The target is a PadR family transcriptional regulator from Halomonas.

Target sequence: MEHKELLSGLIRLHVLHHAVEHEIYGQWMIDELANHGYRLSPGTLYPMLHGMERKGYLVSREERQGSRRRKYYRATDKGREGLAIAKKQLREFTGEAMTEDTCRGEKQ

Starting nanobody binder, numbered sequentially along its chain: QVQLQESGGGLVQAGGSLRLSCAASGNIFNILLMGWYRQAPGKERELVAGIIGGFLKNYADSVKGRFTISRDNAKNTVYLQMNSLKPEDTAVYYCAVKLLVRGRGLRTVDYWGQGTQVTVSS

Predicted structure:
């Protein structure tokens, strides 16, 4: 399994995790992810947010910030439901996978 | 690459509380899981509590409602608050880290702490 694809999935879930609680914007999310050890450029994150909106997980509004326009995102009902399903599956995956290896005390 | 230092174990009476800390240092990026496992004498090591993807908390059924995992966002430190302790919680508790971007399989913990003994007397 490519770690890059799984990492991208975790980042999208982390975005939803915040977007269900409050509005987010691109730079805010970059800074928040860095606090958790996930370093993303605007060139990576902004297309991800746009794609999540296009697929119906996020919805945005624009607000003027001085001479610039800033896009704020929040989760849709689809986003909330998708996050809930993904949380359950992720808990099952990590619990099951890591419990098996601790029984042997060996690394694969 | 990653070093884990646990602290906070010890001896406590049933019904008491302890707080475990795990400070992580080194190349700690793209964490899939950070948390605690425990191993009692004669038993297999089991997951107690973990934070998945930096946001999702997961607990073993046997500790839900009694144990709380948390993370200091300014530090690479994870805490396990253990309340209403029972004799069956007696075990060595190990801090564990699984990174996503390492070339290891997803079914193994990448880094273990040295372990800290928790003993709950009746």
């Amino acid at each position: 399994m490519e770690h890059k694809e799984l990492l991208s999935g975790l980042i999208r879930l982390h975005v939803l995790h915040h977007a269900v609680e409050h509005e987010i914007y691109g730079q805010w999310m970059i800074d928040e992810l860095a606090n958790h050890g996930y370093r993303l450029s605007p060139g990576t994150l902004y297309p991800m947010l746009h794609g999540m909106e296009r697929k119906g997980y996020l919805v945005s509004r624009e607000e003027r910030q001085g001479s610039r326009r800033r896009k704020y995102y929040r989760a849709t009902d689809k986003g909330r439901e998708g996050l809930a399903i993904a949380k359950k599956q992720l808990r099952e995956f990590t619990g099951e996978a890591m419990t098996e290896d601790t029984c042997r005390g060996e690394k694969q | 690459q990653v070093q884990l230092q646990e602290s906070g174990g010890g001896l406590v009476q049933a019904g008491g509380s302890l707080r475990l800390s795990c400070a992580a240092s080194g190349n700690i990026f793209n964490i899939l899981l950070m948390g605690w496992y425990r191993q009692a004498p004669g038993k297999e090591r089991e997951l107690v509590a973990g934070i998945i993807g930096g946001f999702l908390k997961n607990y073993a059924d046997s500790v839900k409602g009694r144990f709380t995992i948390s993370r200091d966002n300014a530090k690479n430190t994870v805490y396990l608050q253990m309340n209403s302790l029972k004799p069956e919680d007696t075990a060595v508790y190990y801090c564990a880290v699984k990174l996503l971007v390492r070339g290891r399989g997803l079914r193994t913990v990448d880094y273990w702490g040295q372990g800290t003994q928790v003993t709950v007397s009746s």

Every structure and outcome described here is a computed view of the interface, and none comes from a laboratory measurement.

## Trial 1: positions 56, 102 and 106

The starting binder, the first running best, takes L to F at position 56, R to N at 102 and L to P at 106. L56 in CDR2 rests against the target's K87 and R91. In CDR3, L106 meets target F93, while R102 has no steady partner.

Grafting these changes onto the running best loosens its predicted grip. F56 adds target L90 and P106 still reaches F93, but the binder shifts, and its I52 and K57 lose hold of target R91. The larger ring or the stiff proline may displace these neighbours.

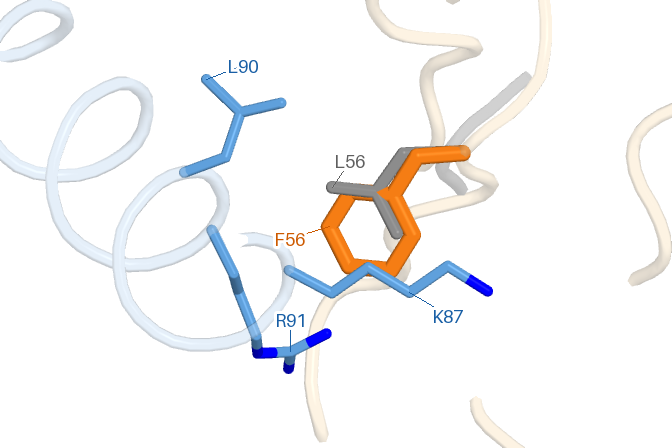
L to F at position 56 beside target K87, L90 and R91, with the old side chain gray, the new one orange and target residues blue. These views use one predicted model apiece and draw its polar contacts as dashes; the text counts only contacts that most of the models share.

## Trial 2: positions 33, 53 and 56

The changes are L to F at position 33, G to L at 53 and L to F at 56. L33 in CDR1 touches target M98, the backbone of G53 hydrogen-bonds to target H14, and L56 lies on target K87 and R91.

The set renders the binder far less potent in predicted binding. No reliable pose emerges. All three side chains grow, so crowding is plausible.

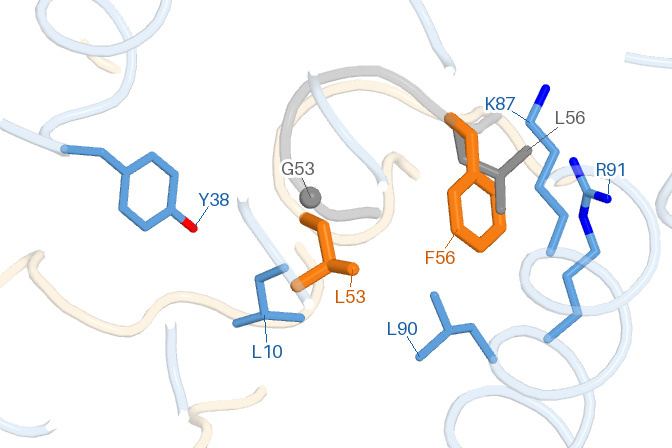
L to F at position 56 and G to L at 53, with target L10, Y38, K87, L90 and R91.

## Trial 3: positions 30, 53 and 56

N to S at position 30 joins G to L at 53 and L to F at 56. N30 contacts target Y38, G53 bonds to target H14, and L56 meets target K87 and R91.

The model's verdict is that this binder binds much worse, with no convincing placement. Suspicion falls on the pair shared with trial 2: leucine may not fit where glycine lets the backbone approach the histidine.

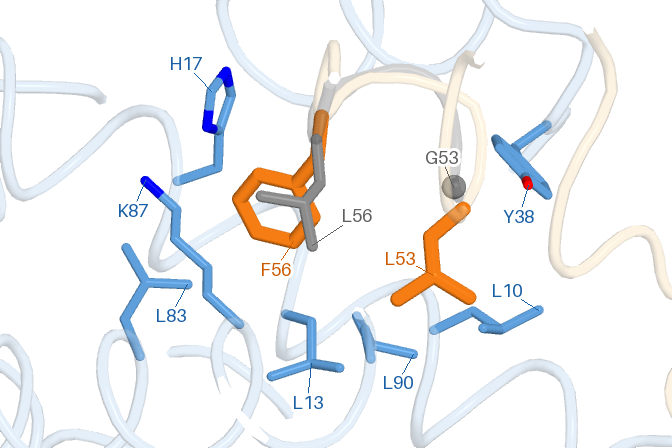
L to F at position 56 and G to L at 53, with target residues including L10, H17, Y38 and K87.

## Trial 4: positions 30, 104 and 107

This trial makes N to R at position 30, R to L at 104 and R to K at 107. Only N30 has a steady partner, target Y38.

Put simply, the binder is predicted to stick less tightly. R30 reaches target H3 and L7 instead, hydrogen-bonding to H3, and L104 grazes target M1. These new contacts may not repay the loss of Y38.

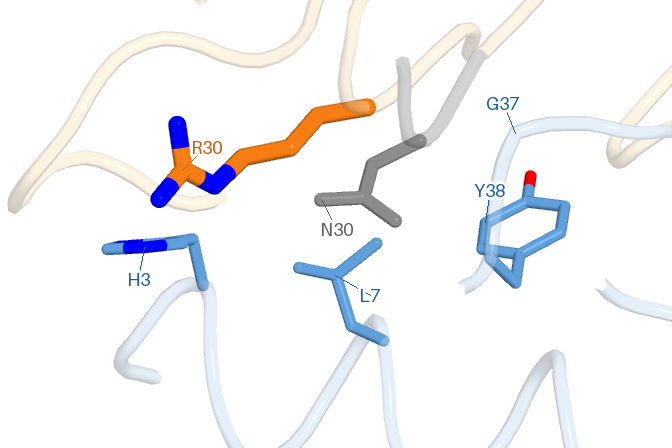
N to R at position 30, with target H3, L7, G37 and Y38.

## Trial 5: positions 32, 55 and 104

The changes are L to W at position 32, F to L at 55 and R to L at 104. L32 lies against target L10 and T94, F55 against target L13, H14 and H17, and R104 has no lasting contact.

Carrying these, the binder is expected to attach less firmly, and its pose is uncertain. Tryptophan may overfill one site while leucine lacks the flat face that suits the histidines at the other.

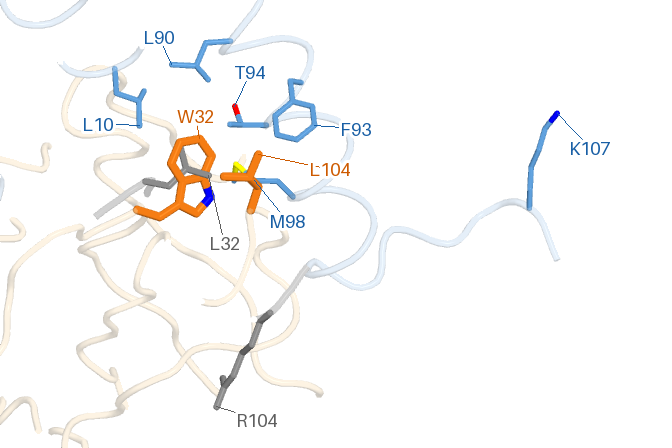
L to W at position 32 and R to L at 104, with target residues including L10, L90, F93 and T94.

## Trial 6: positions 54, 56 and 102

G to F at position 54 comes with L to F at 56 and R to N at 102. The G54 backbone hydrogen-bonds to target H36, L56 touches target K87 and R91, and R102 has no regular partner.

Adding these to the running best greatly loosens its modelled grip, leaving no trustworthy pose. Glycine permits backbone angles that other residues resist, and this loop may need them.

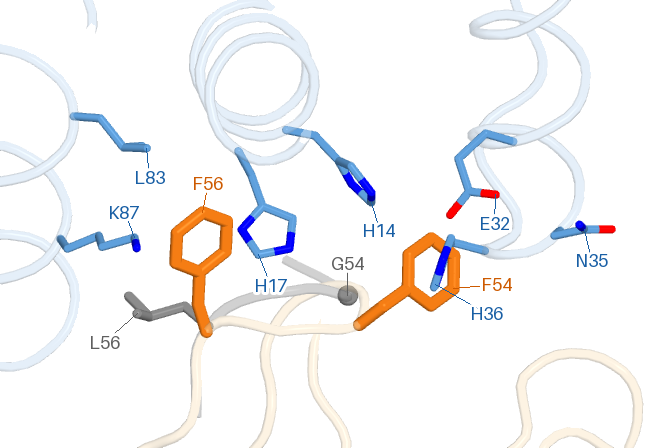
L to F at position 56 and G to F at 54, laid onto the earlier pose near target H14, H17, H36 and K87.

## Trial 7: positions 54, 55 and 58

CDR2 takes G to A at position 54, F to M at 55 and N to L at 58. On the target, G54 bonds to H36, F55 covers L13, H14 and H17, and N58 touches R91.

The trio renders predicted binding far weaker, and the model cannot place the binder with confidence. Even a methyl group may strain the turn, though losing the neighbouring ring could matter as much.

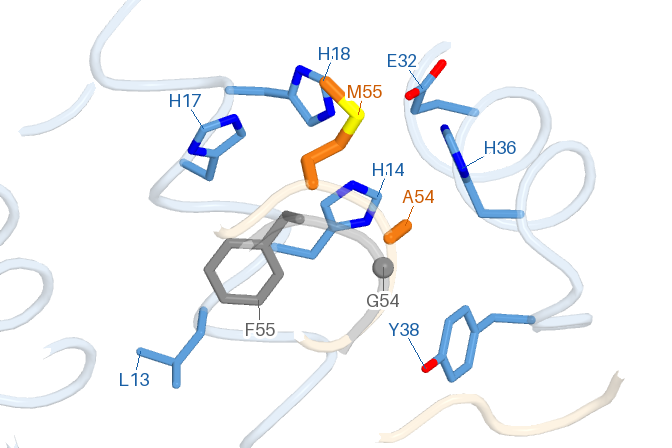
F to M at position 55 and G to A at 54, with target residues including L13, H14, H17 and H36.

## Trial 8: positions 33, 55 and 102

The changes are L to Y at position 33, F to L at 55 and R to V at 102. L33 contacts target M98, F55 sits on target L13, H14 and H17, and R102 holds nothing steadily.

By prediction, these make the binder bind much worse. No dependable pose appears. A ring at 33 and a missing ring at 55 have each accompanied earlier losses, and either could be responsible.

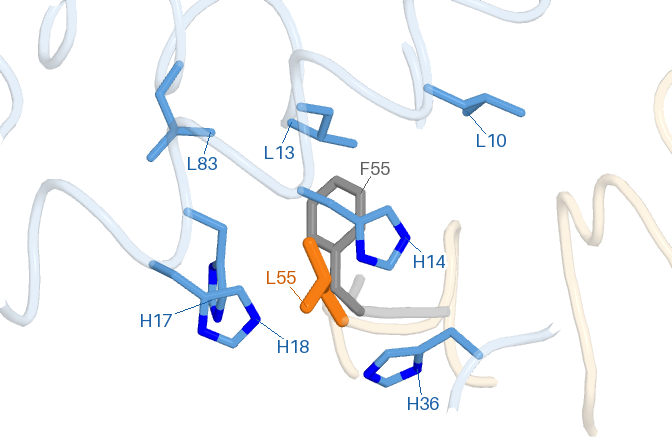
F to L at position 55, with target residues including L13, H14 and H17.

## Trial 9: positions 53, 56 and 58

G to L at position 53 and L to F at 56 now accompany N to L at 58. G53 bonds to target H14, L56 meets target K87 and R91, and N58 also meets R91.

In short, the binder is computed to stick far less tightly, without a settled pose. L53 and F56 have now fared alike with three different companions, which points toward that pair.

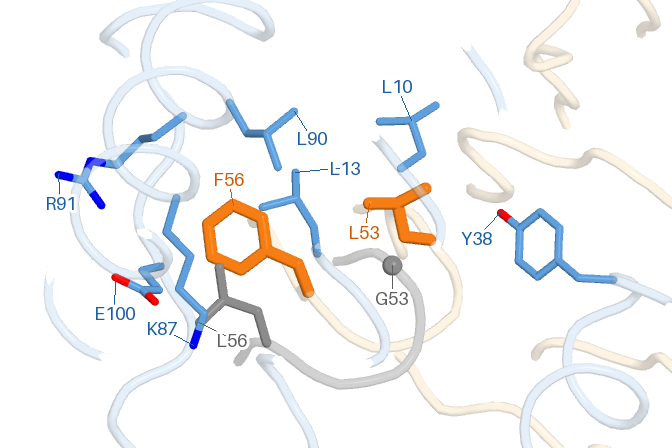
L to F at position 56 and G to L at 53, with target residues including L10, Y38, K87 and R91.

## Trial 10: positions 32, 100 and 110

This trial makes L to F at position 32, L to F at 100 and D to R at 110. Both leucines touch target L10, and L32 also touches target T94. D110 has no steady contact.

With these changes, the binder is predicted to attach much less firmly, and its placement is unresolved. Two rings may compete for space around L10, although the charge reversal could also disturb CDR3.

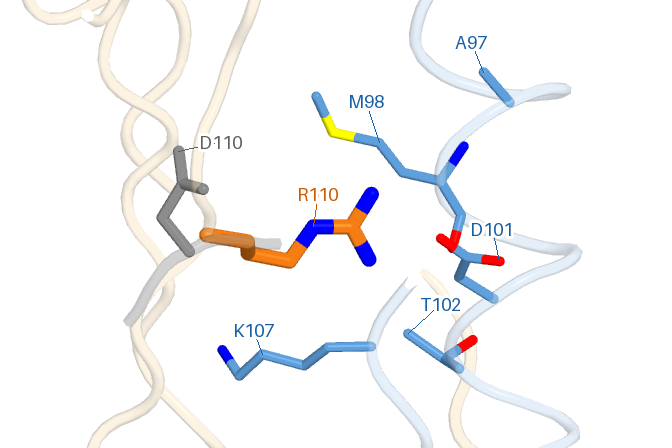
D to R at position 110, laid onto the earlier pose near target residues including A97, M98 and D101.

## Trial 11: positions 30, 58 and 107

The changes are N to L at position 30, N to L at 58 and R to K at 107. N30 touches target Y38, N58 touches target R91, and R107 lacks a stable partner.

Grafting them onto the running best weakens its predicted hold. L58 keeps R91, but L30 turns to target H3 and L7, and the pose moves. The binder's I31 loses its backbone bond to target Y38, L32 leaves target T94, and Y37 leaves target M98. As in trial 4, a longer residue at 30 may draw CDR1 away from Y38.

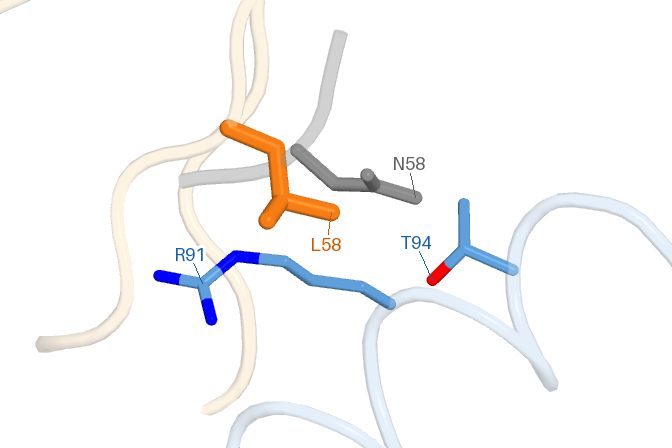
N to L at position 58, with target R91 and T94.

## Trial 12: positions 54, 58 and 111

G to R at position 54 joins N to S at 58 and Y to G at 111. G54 bonds to target H36, N58 rests on target R91, and Y111 makes no consistent contact.

These render the binder a far weaker partner in the model, with no credible pose. A third replacement of G54 strengthens the case for a constrained turn, though removing Y111 may also unsettle CDR3.

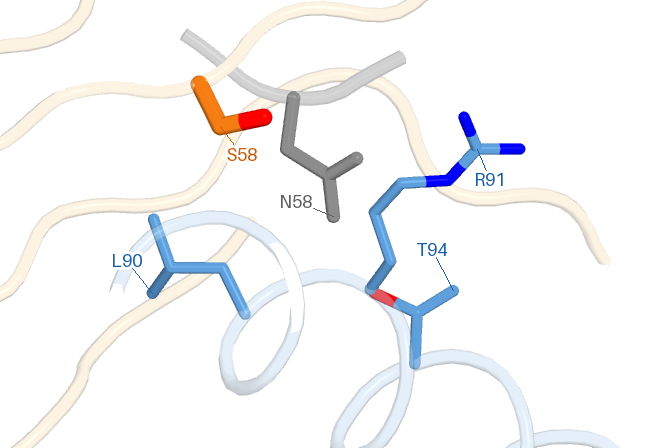
N to S at position 58, with target L90, R91 and T94.

## Trial 13: positions 56, 106 and 109

The changes are L to W at position 56, L to I at 106 and V to L at 109. L56 lies on target K87 and R91, L106 touches target F93, and V109 has no steady partner.

The prediction is that this binder binds better, and it becomes the running best. In a shifted pose, W56 lies on target L83 and K87, while I106 meets target L7, Q89, L90 and F93. L109 makes no steady contact. The binder's L32 gains target L90, L100 gains target G9, and R45 forms a backbone bond with target M98. Bonds to target Y38 and H36 lapse, as does I52's contact with target T94. Broader nonpolar packing probably outweighs those losses, but no change is tested alone.

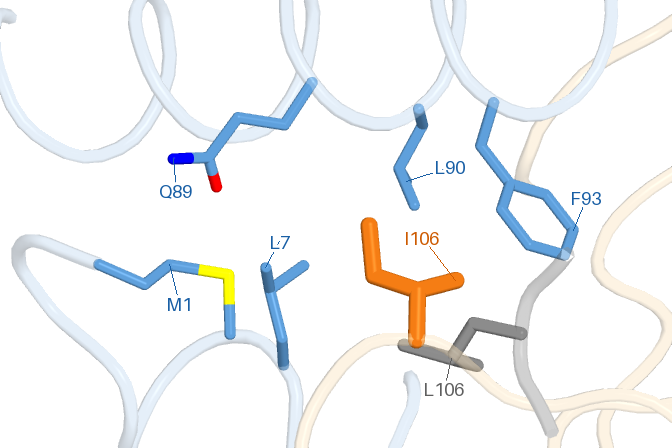
L to I at position 106, with the old binder laid onto the new pose beside target M1, L7, Q89, L90 and F93.

## Trial 14: positions 32, 55 and 110

The new running best takes L to I at position 32, F to L at 55 and D to Y at 110. On the target, L32 now meets L90, F93 and T94, F55 meets H14 and H17, and D110 brushes M98.

Put simply, the variant is expected to stick far less tightly. It finds no reliable pose. Losing the ring at 55 is again a suspect, and isoleucine's earlier branch may fit poorly at 32.

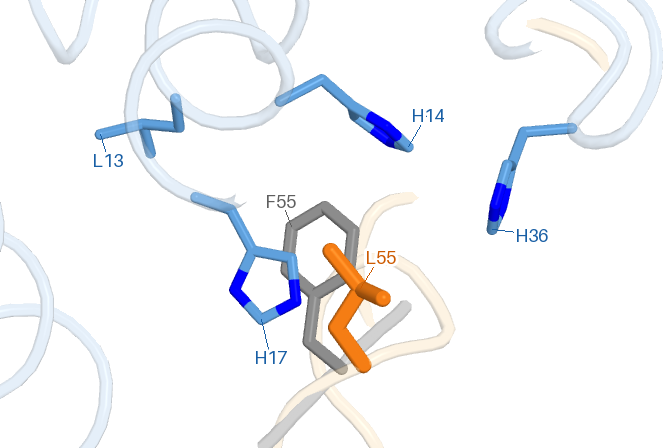
F to L at position 55, laid onto the earlier pose near target L13, H14, H17 and H36.

## Trial 15: positions 29, 31 and 53

The changes are F to N at position 29, I to D at 31 and G to A at 53. F29 has no steady contact, I31 skims target L10 and Y38, and G53 only grazes target H14.

Carrying these, the binder is predicted to attach more firmly, and it becomes the running best. The N29 backbone hydrogen-bonds to target Y38 and the A53 backbone to target H14, while D31 just brushes L10. The binder's E44 and R45 release target A97 and M98. Restored polar anchors may explain the gain, and position 53 appears to have room for a methyl group.

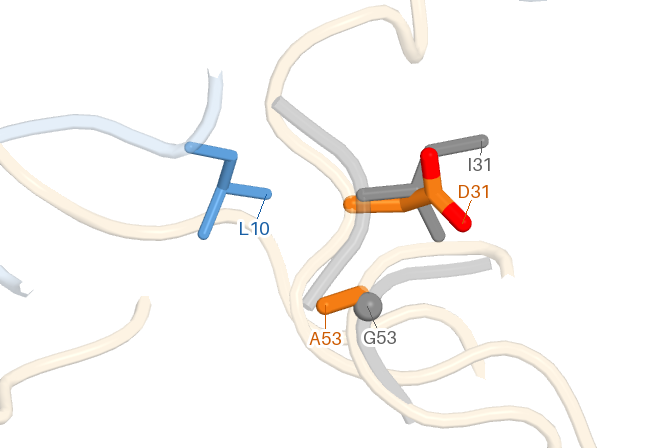
G to A at position 53 and I to D at 31, with target L10.

## Trial 16: positions 30, 54 and 55

N to F at position 30 comes with G to H at 54 and F to Y at 55. N30 lightly touches target L10 and Y38, G54 grazes target H36, and F55 covers target L13, H14 and H17.

Grafting these onto the running best sharply loosens its computed grip. Yet F30 meets target L10, I11, H14 and Y38, H54 hydrogen-bonds to H36, and Y55 to H14. The pose shifts, and the binder's L32, L100 and I106 lose target F93, G9 and Q89 respectively. The new contacts may come at the cost of the nonpolar core's fit.

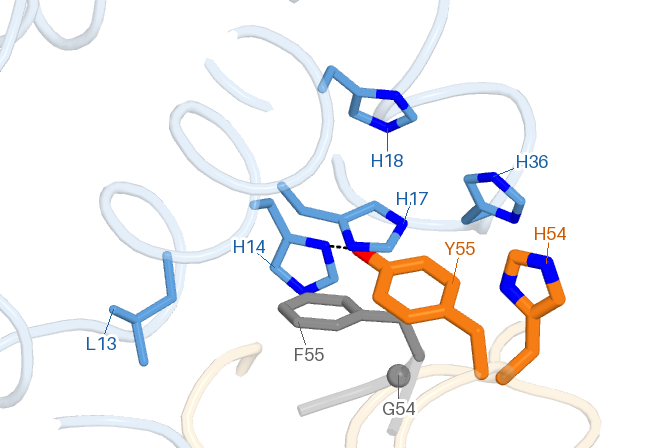
F to Y at position 55 and G to H at 54, with target L13, H14, H17, H18 and H36.

## Trial 17: positions 54, 106 and 108

The changes are G to T at position 54, I to L at 106 and T to L at 108. G54 skims target H36, I106 spans target L7, Q89, L90 and F93, and T108 touches F93.

They render the binder far less potent in predicted binding. T54 hydrogen-bonds to H36 and L108 keeps F93, but L106 retains only F93. As the binder moves, W56 gains contacts, while A53 and Y37 lose their bonds to target H14 and T94. Bonding to H36 seems a poor exchange for these anchors.

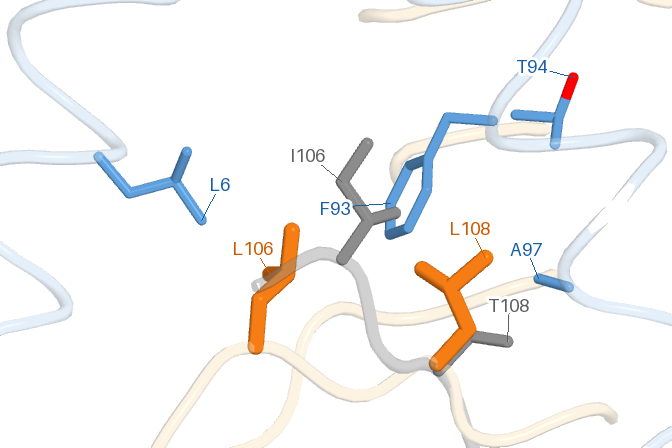
I to L at position 106 and T to L at 108, with the old binder laid onto the new pose near target L6, F93, T94 and A97.

## Trial 18: positions 52, 106 and 111

This trial makes I to T at position 52, I to P at 106 and Y to Q at 111. I52 lies on target L90 and R91, I106 on target L7, Q89, L90 and F93, and Y111 has no regular partner.

The model indicates much worse binding and offers no firm pose. Both isoleucines cover L90, so replacing them probably strips nonpolar packing from that helix.

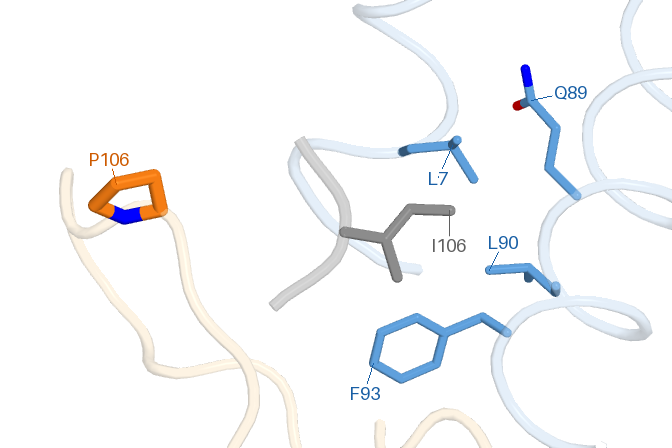
I to P at position 106, laid onto the earlier pose near target L7, Q89, L90 and F93.

## Trial 19: positions 53, 56 and 106

The changes are A to L at position 53, W to F at 56 and I to L at 106. On the target, A53 bonds to H14, W56 meets L83 and K87, and I106 spans L7, Q89, L90 and F93.

In short, the binder is predicted to stick far less tightly. L53 touches target L10 instead of bonding to H14, F56 trades L83 for R91, and L106 keeps only F93. The pose shifts, separating the binder's L32 from target L90 and L100 from target G9. Bulk at 53 and poorer reach at 56 and 106 may all contribute.

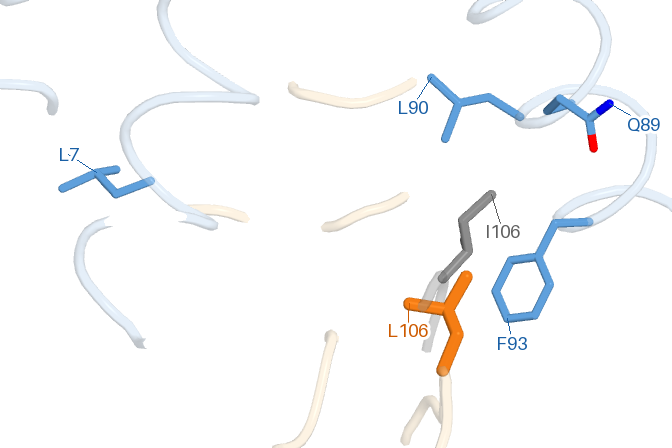
I to L at position 106, with target L7, Q89, L90 and F93.

## The overall best and its interface

The best design comes from trial 15 and carries N29, D31, A53, W56, I106 and L109. It is predicted to bind far better than the start, with a moderately confident interface.

Final sequence: QVQLQESGGGLVQAGGSLRLSCAASGNINNDLLMGWYRQAPGKERELVAGIIAGFWKNYADSVKGRFTISRDNAKNTVYLQMNSLKPEDTAVYYCAVKLLVRGRGIRTLDYWGQGTQVTVSS

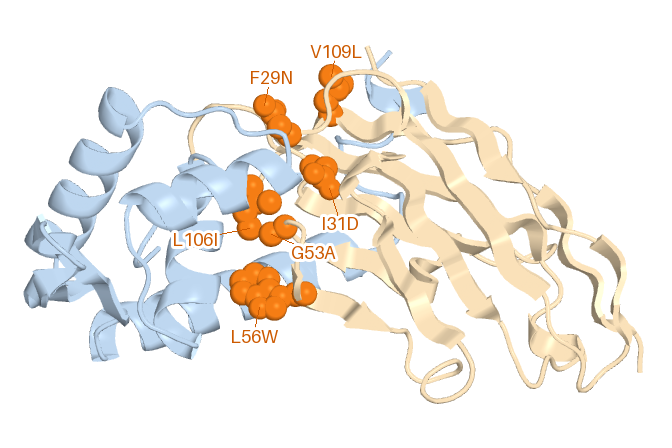
The final complex, with the target pale blue, the binder pale orange and side chains that differ from the start as orange spheres.

The predictions favor close nonpolar packing on the target helix bearing L90 and F93, supplied by the binder's L32, I52 and I106, with L100 against target G9 and L10. Isoleucine at 106 reaches more of this surface than leucine or proline. In CDR2, they favor phenylalanine at 55 against target L13, H14 and H17, and tryptophan at 56 along target L83 and K87. A small residue at 53 and the backbone of N29 provide hydrogen bonds to target H14 and Y38. Glycine at 54 and asparagine at 30 and 58 appear best retained.

The predictions disfavor leucine at 53, any tested side chain at 54, rings at 32 or 33, and replacement of F55. Because changes always come in groups, these preferences are inferences. Extra contacts appear to offer little when they pull the binder off its nonpolar core or its backbone anchors.